Researcher: A lysine on one of the target's helices lies among binder side chains from all three CDRs. The target is Gin, an inhibitor of sigma-G from Bacillales, and the binder is a nanobody, numbered sequentially rather than by an antibody scheme.

Target: MVFCPFCEQGVVCKAKVKRLNKVIFICDECDTVWRTPEINDKVDCEPFDIYMEKYGIRGLWSELEDINRNW

Starting nanobody: QVQLQESGGGLVQAGGSLRLSCTTSGLTYGYFFISWFRQAPGEEREFVGAINWNGVFTDYADSVKGRFTISRDNAKNTFYLQMNSLKTEDTAVYYCAALLYNIINAKDYERYWGQGTQVTVSS

Modelled complex:
Amino acid sequence: MVFCPFCEQGVVCKAKVKRLNKVIFICDECDTVWRTPEINDKVDCEPFDIYMEKYGIRGLWSELEDINRNW
Amino acid sequence: QVQLQESGGGLVQAGGSLRLSCTTSGLTYGYFFISWFRQAPGEEREFVGAINWNGVFTDYADSVKGRFTISRDNAKNTFYLQMNSLKTEDTAVYYCAALLYNIINAKDYERYWGQGTQVTVSS
């Protein structure tokens, strides 16, 4: 398990955004998104809403598949 | 107030090229994306590509990768969509949109849309 370094409460999950066929890493508490498996507070990360809305998609967990907490 | 205006649409033959412009006003400071979307009659709006405020991040829909390029004219606050090797399925109304956000608070974002410009690709 990888714990979120930003909120310190959630678990960072590996998931795929269905409509984009893109793999992301997302905290299940604060919804912070990383595009790579390097999870820290110094790497480019963004809120799930911002990540999704640049593509015109609502930032909803129902848009995710293959959610894996033990990646 | 942020305003966006698309221009450069028109009729072009398949295999041709066209450059769209997104002229911005009120988009002065902060973090943002400029995204291009398109919508054909009877279809949902489709993502085309995006560029961030400093140009380091770009991304494109798979259907347009290698054919379309987004760029910025730093002198004029204008963003471009260069469309090459156009196909009839690229026919749509093209929109630019700005997504302004605060990196500290994810819920404080705003989105602005242009009016759209028609691109028609004939065979």

What surrounds that lysine?

Modeller: The structures and binding effects here are all predictions, and none of these binders has been made or tested. The lysine is the target's K54. It shares a helical surface with D49, I50, E53 and Y55, bordered by K22 on a strand and R35, E46, P47 and G56 in loops. The binder's F33, F57 and L99 lie against K54, while its S35 hydrogen-bonds to the lysine's backbone.

Researcher: The first trial makes I103P and A106P in the binder's CDR3. I103 has no lasting contact with the target, and A106 rests on the target's P47. What happens?

Modeller: Predicted binding is stronger, so this becomes the incumbent, the best design so far. P103 stays off the target, while P106 meets both P47 and I50. The prolines may stiffen the loop or add nonpolar contact, but their contributions cannot be separated.

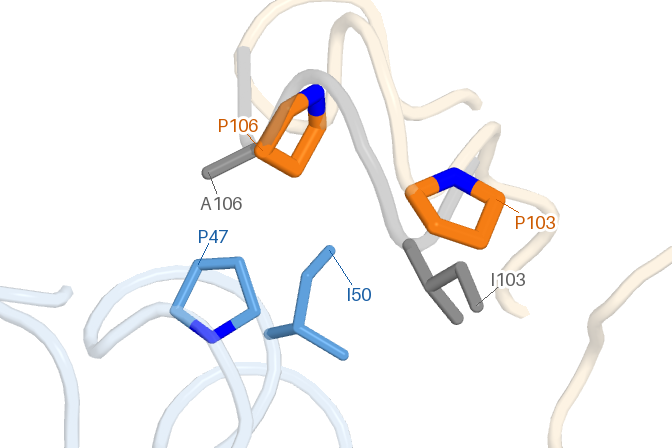
A106P and I103P near the target's P47 and I50, with old side chains gray, new ones orange and target residues blue. Dashes in these pictures mark polar contacts in a single prediction; the description keeps to bonds found in a majority of the models.

Researcher: What about F33Y in CDR1? The phenylalanine lies against the target's I50 and K54.

Modeller: It strengthens predicted binding and is carried forward. The ring keeps those neighbours and adds E46, and the tyrosine hydrogen-bonds to the target's R35 and E46. Its hydroxyl probably suits this spot, where a nonpolar patch meets charged side chains.

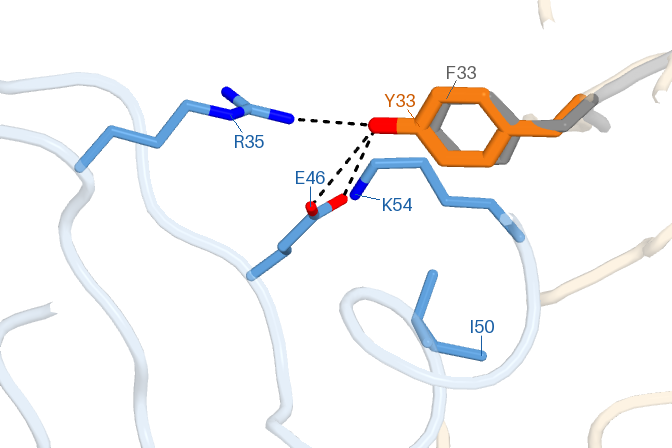
F33Y with the target's R35, E46, I50 and K54.

Researcher: And Y33A, replacing the tyrosine that touches R35, E46, I50 and K54?

Modeller: Predicted binding is weaker, and Y33 stays. Alanine makes no stable contact, the binder repositions, and its L99 loses the target's K54. A methyl group seems too short to stand in for the ring and hydroxyl.

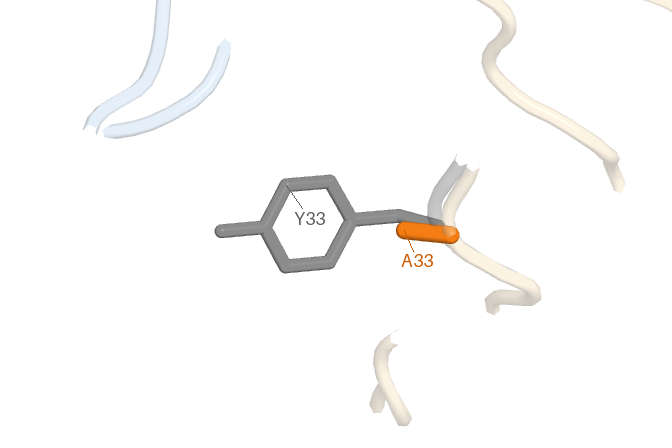
Y33A, with the old binder laid onto the new pose and no target residue near enough to draw.

Researcher: Y109S is in CDR3. In the incumbent, Y109 covers the target's D49, I50 and E53 and hydrogen-bonds to E53. How does serine fare?

Modeller: The variant is predicted to bind far more weakly and is dropped. It has no reliable placement on the target, so new contacts cannot be read. Serine also has a hydroxyl, which suggests that the ring's reach and surface matter.

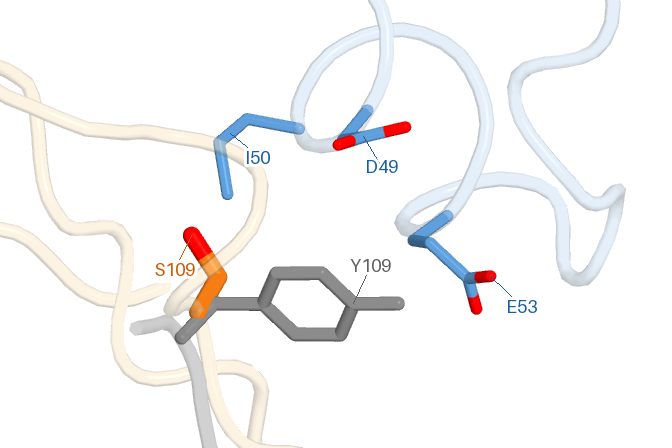
Y109S laid onto the earlier design's pose, with the target's D49, I50 and E53.

Researcher: Suppose L99V comes with Y109N. L99 touches the target's I50, E53 and K54, and Y109 spans D49, I50 and E53.

Modeller: Predicted binding is much weaker, with no dependable pose, and the incumbent stands. Both side chains shrink, plausibly uncovering the helix, but the loss cannot be assigned to either.

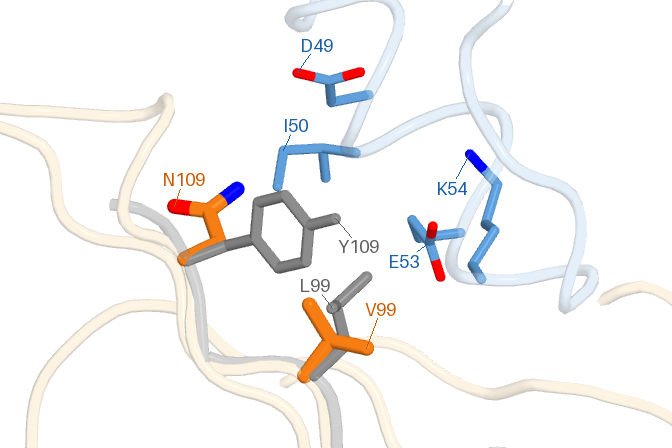
Y109N and L99V laid onto the earlier design's pose, with the target's D49, I50, E53 and K54.

Researcher: What do L99P and Y109D do at those same helix contacts?

Modeller: They weaken predicted binding greatly and are not kept. The binder's position is again uncertain. Proline could distort the base of CDR3, and aspartate could be repelled by the target's D49 and E53, though neither effect is isolated.

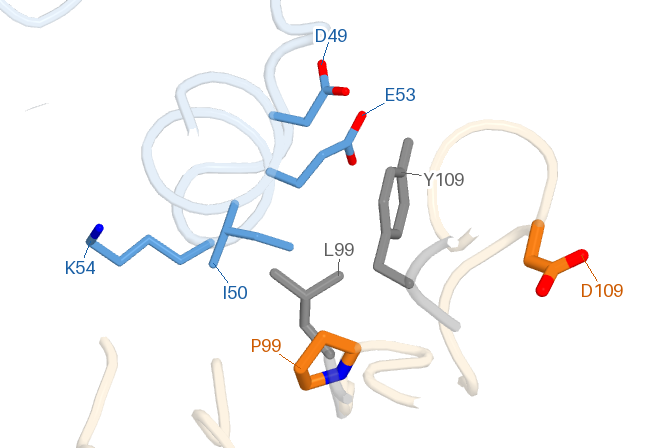
Y109D and L99P laid onto the earlier design's pose, with the target's D49, I50, E53 and K54.

Researcher: Take Y33E with D59H. Y33 bonds to the target's R35 and E46. D59, in CDR2, forms a salt bridge with the target's K22, and both touches and hydrogen-bonds to Y55.

Modeller: The incumbent remains, because predicted binding is far weaker. E33 pairs with K54 but sits near the like charge of E46, and H59 only leans on K54. As the binder moves, its S35 loses the backbone bond to K54 and its F37 leaves Y55 and G56. The new salt bridge apparently cannot make up for these losses.

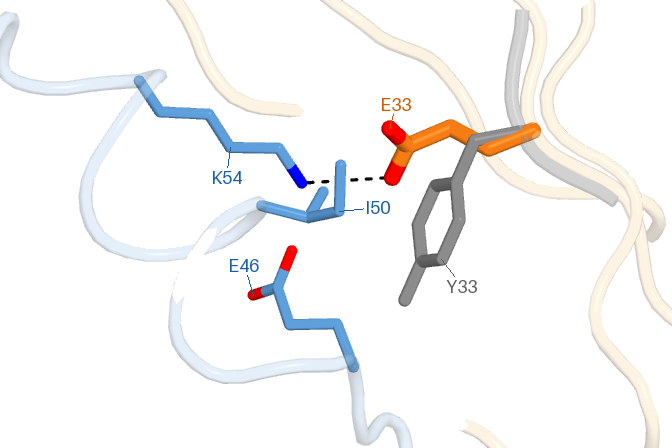
Y33E with the target's E46, I50 and K54, the old binder laid onto the new pose.

Researcher: Y109R puts a positive charge where the tyrosine meets the target's D49, I50 and E53. What follows?

Modeller: Much weaker predicted binding, so the tyrosine stays. Arginine forms salt bridges with the target's D31 and D49, but in an altered pose. The binder's L99 comes off I50 and K54, and its R111 loses a hydrogen bond to the backbone of E53. Matching the charge seems a poor substitute for the ring's fit.

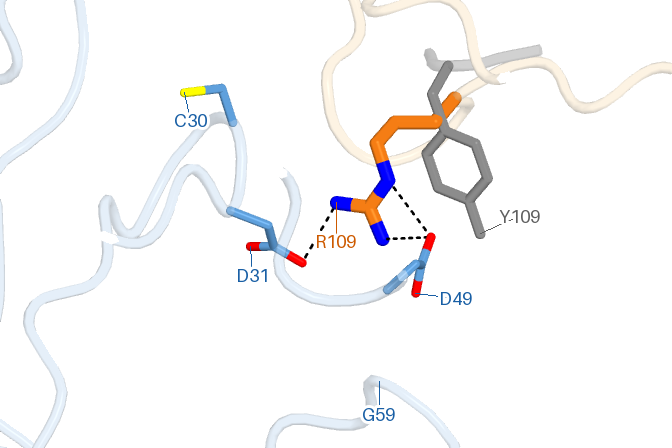
Y109R with the target's C30, D31, D49 and G59, the old binder laid onto the new pose.

Researcher: Consider F57Y, D59I and Y101W together. F57 touches the target's R35 and K54, D59 engages K22 and Y55, and Y101 rests on I50.

Modeller: Predicted binding is far weaker, and none is retained. Y57 keeps only R35, I59 lies against K54 and Y55 without polar bonds, and W101 moves to E46 and P47. The displaced binder gains contacts elsewhere, but its S35 and F37 lose their partners. Removing the aspartate is one possible cause.

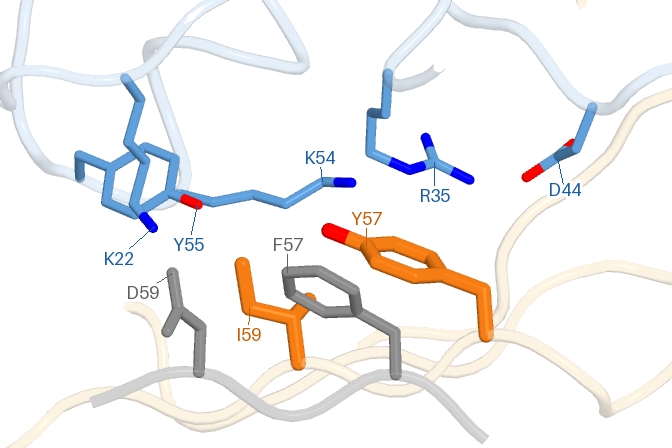
F57Y and D59I with the target's K22, R35, D44, K54 and Y55.

Researcher: How about D59F, Y101W and P106V? The old residues meet the target's K22 and Y55, I50, and P47, respectively.

Modeller: This set is discarded, with much weaker predicted binding. F59 touches K54 and Y55, W101 touches E46 and P47, and V106 keeps P47. The binder settles differently, and its Y33 and S35 let go of K54. Added nonpolar bulk does not appear to replace the bonds made by D59.

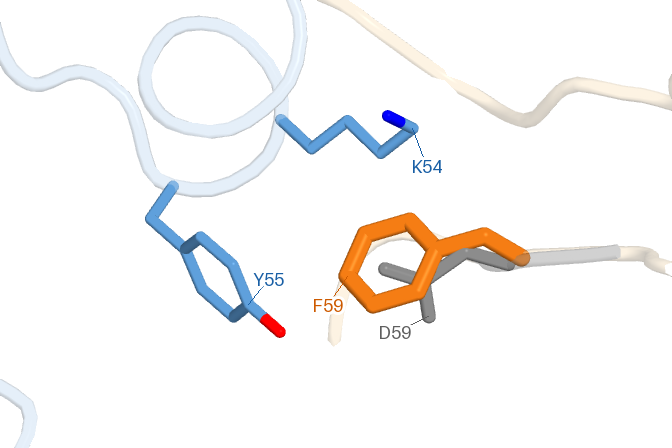
D59F with the target's K54 and Y55, the old binder laid onto the new pose.

Researcher: A50K and F57Q are both in CDR2. The binder's A50 just grazes the target's K54, and F57 lies against R35 and K54.

Modeller: Predicted binding weakens sharply, no trustworthy pose emerges, and the incumbent holds. The new lysine might crowd and repel K54, while glutamine gives up an aromatic face suited to long basic side chains. Either could be responsible.

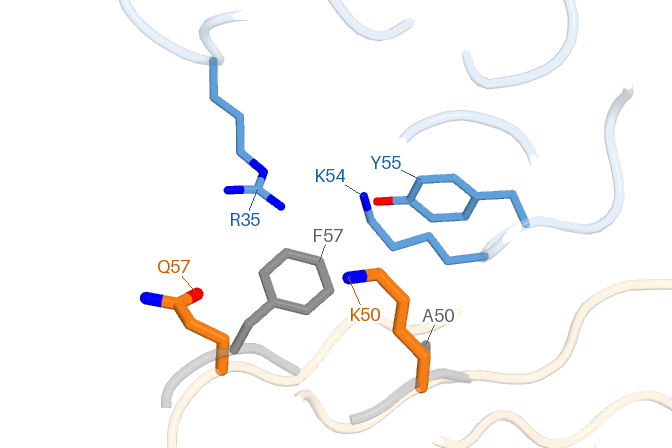
F57Q and A50K laid onto the earlier design's pose, with the target's R35, K54 and Y55.

Researcher: What of L100V, P106S and R111T in CDR3? L100 has no persistent contact, P106 touches the target's P47, and R111 forms a salt bridge with E53 and a hydrogen bond to its backbone.

Modeller: Predicted binding is stronger, and all three enter the incumbent. V100 stays clear of the target, S106 keeps P47, and T111 only brushes E53. The binder's Y109 also loses its hydrogen bond to E53. The contacts do not explain the gain, but those polar bonds appear dispensable in this combination.

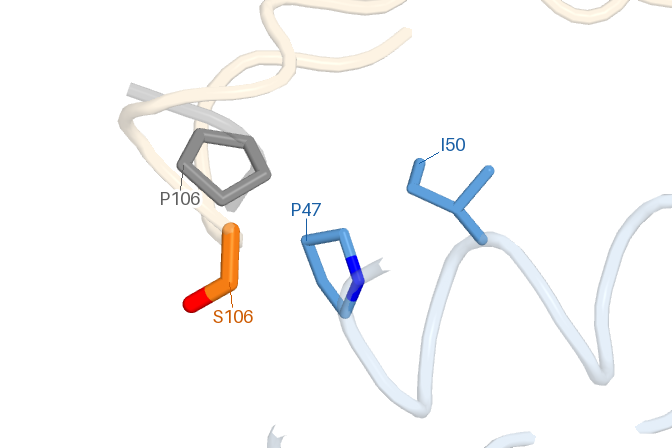
P106S with the target's P47 and I50.

Researcher: Now G30S, K107R and Y109G. In the incumbent, neither G30 nor K107 holds a target contact, while Y109 covers the target's D49, I50 and E53.

Modeller: Here predicted binding is weaker, and the incumbent is kept. S30 makes no lasting contact, G109 scarcely reaches I50, and the binder's S106 leaves P47. R107 hydrogen-bonds to the target's T32 and touches P47. Losing the ring probably hurts. The drop is milder than with other replacements of Y109, perhaps owing to R107 or the different incumbent.

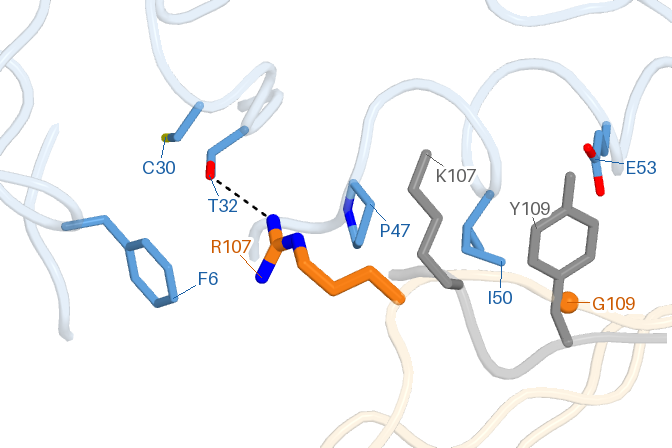
K107R and Y109G with the target's F6, C30, T32, P47, I50 and E53, the old binder laid onto the new pose.

Researcher: E110P changes a CDR3 residue with no regular target contact. What is the result?

Modeller: Predicted binding is far weaker, so E110 stays. Proline makes no contact either, but the binder's Y109 loses D49 and I50, and its S106 loses P47, while its F47 and Y101 gain contacts. Proline's restricted backbone likely reshapes the loop that presents Y109.

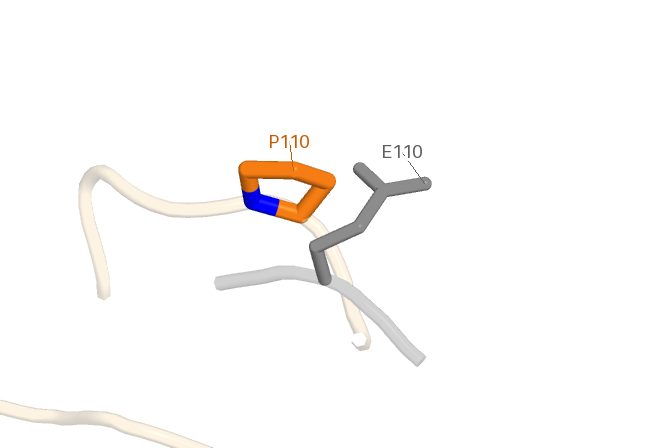
E110P, with no target residue near enough to draw.

Researcher: And D59F alone, replacing the aspartate bonded to the target's K22 and Y55?

Modeller: That is enough to make predicted binding much weaker, with no credible pose, and D59 is retained. Phenylalanine can form neither the salt bridge nor the hydrogen bond. Together with the histidine and isoleucine variants, this suggests the spot needs a compact acidic group.

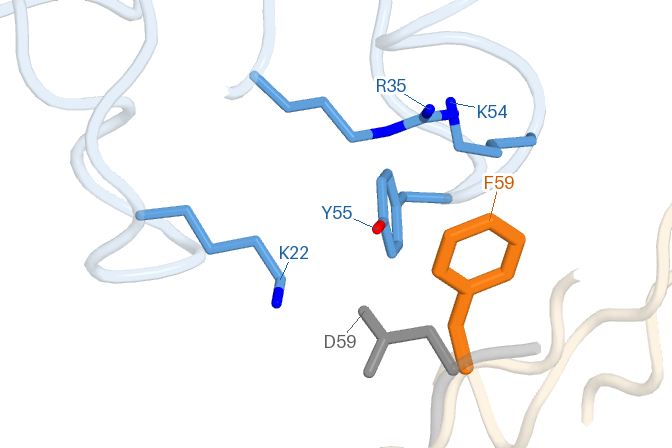
D59F laid onto the earlier design's pose, with the target's K22, R35, K54 and Y55.

Researcher: Y29G, V56S and K107R each replace a binder residue without a sustained target contact. How do they compare?

Modeller: Predicted binding is essentially unchanged, and the incumbent stays. None of the new side chains engages the target consistently, which probably explains the tolerance.

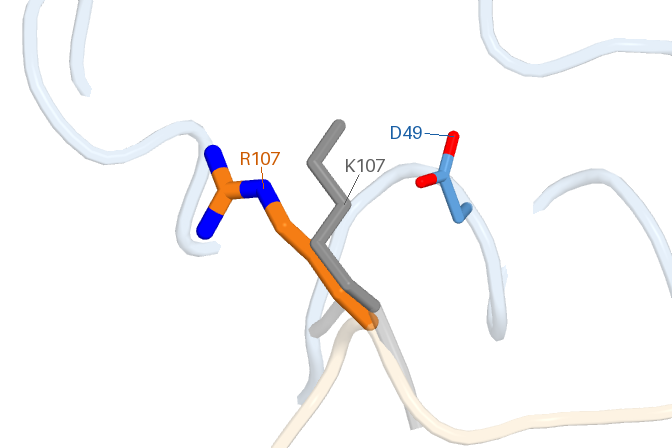
K107R with the target's D49.

Researcher: Which design is best overall?

Modeller: The one from trial 12, which differs from the start by F33Y, L100V, I103P, A106S and R111T. Its predicted binding is far stronger than the starting nanobody's, and its interface is modelled with confidence.

Final nanobody: QVQLQESGGGLVQAGGSLRLSCTTSGLTYGYFYISWFRQAPGEEREFVGAINWNGVFTDYADSVKGRFTISRDNAKNTFYLQMNSLKTEDTAVYYCAALVYNPINSKDYETYWGQGTQVTVSS

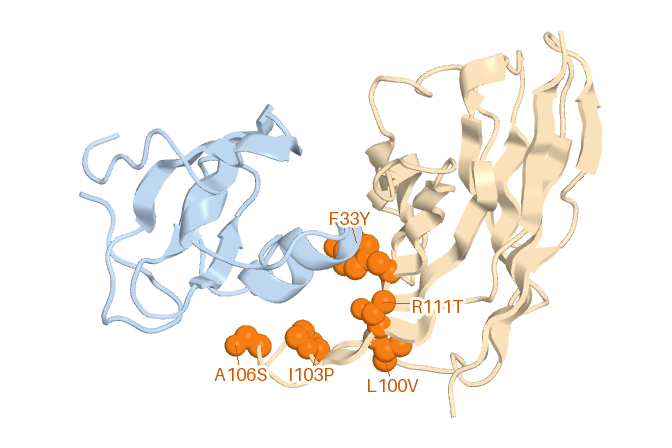
The whole final complex, with the target pale blue, the binder pale orange and side chains that differ from the start as orange spheres.

Researcher: So what does this target want from a binder?

Modeller: The predictions favor aromatic and nonpolar cover for its helix, with polar bonds at the edges. The best-supported binder positions are a tyrosine at 33, reaching the target's R35 and E46, an aspartate at 59, holding K22 and Y55, and a tyrosine at 109, lying across D49, I50 and E53.

The binder's L99, F57 and Y101 add cover around the target's I50 and K54, though none is varied alone. Its S35 bonds to the backbone of K54, and its framework F37 and F47 meet Y55. A small residue at 106 suits the target's P47.

The predictions argue against shrinking the tyrosines at 33 and 109, trading them for charges, replacing D59, or putting proline at 110. They favor preserving this fit over adding salt bridges that come with a displaced binder.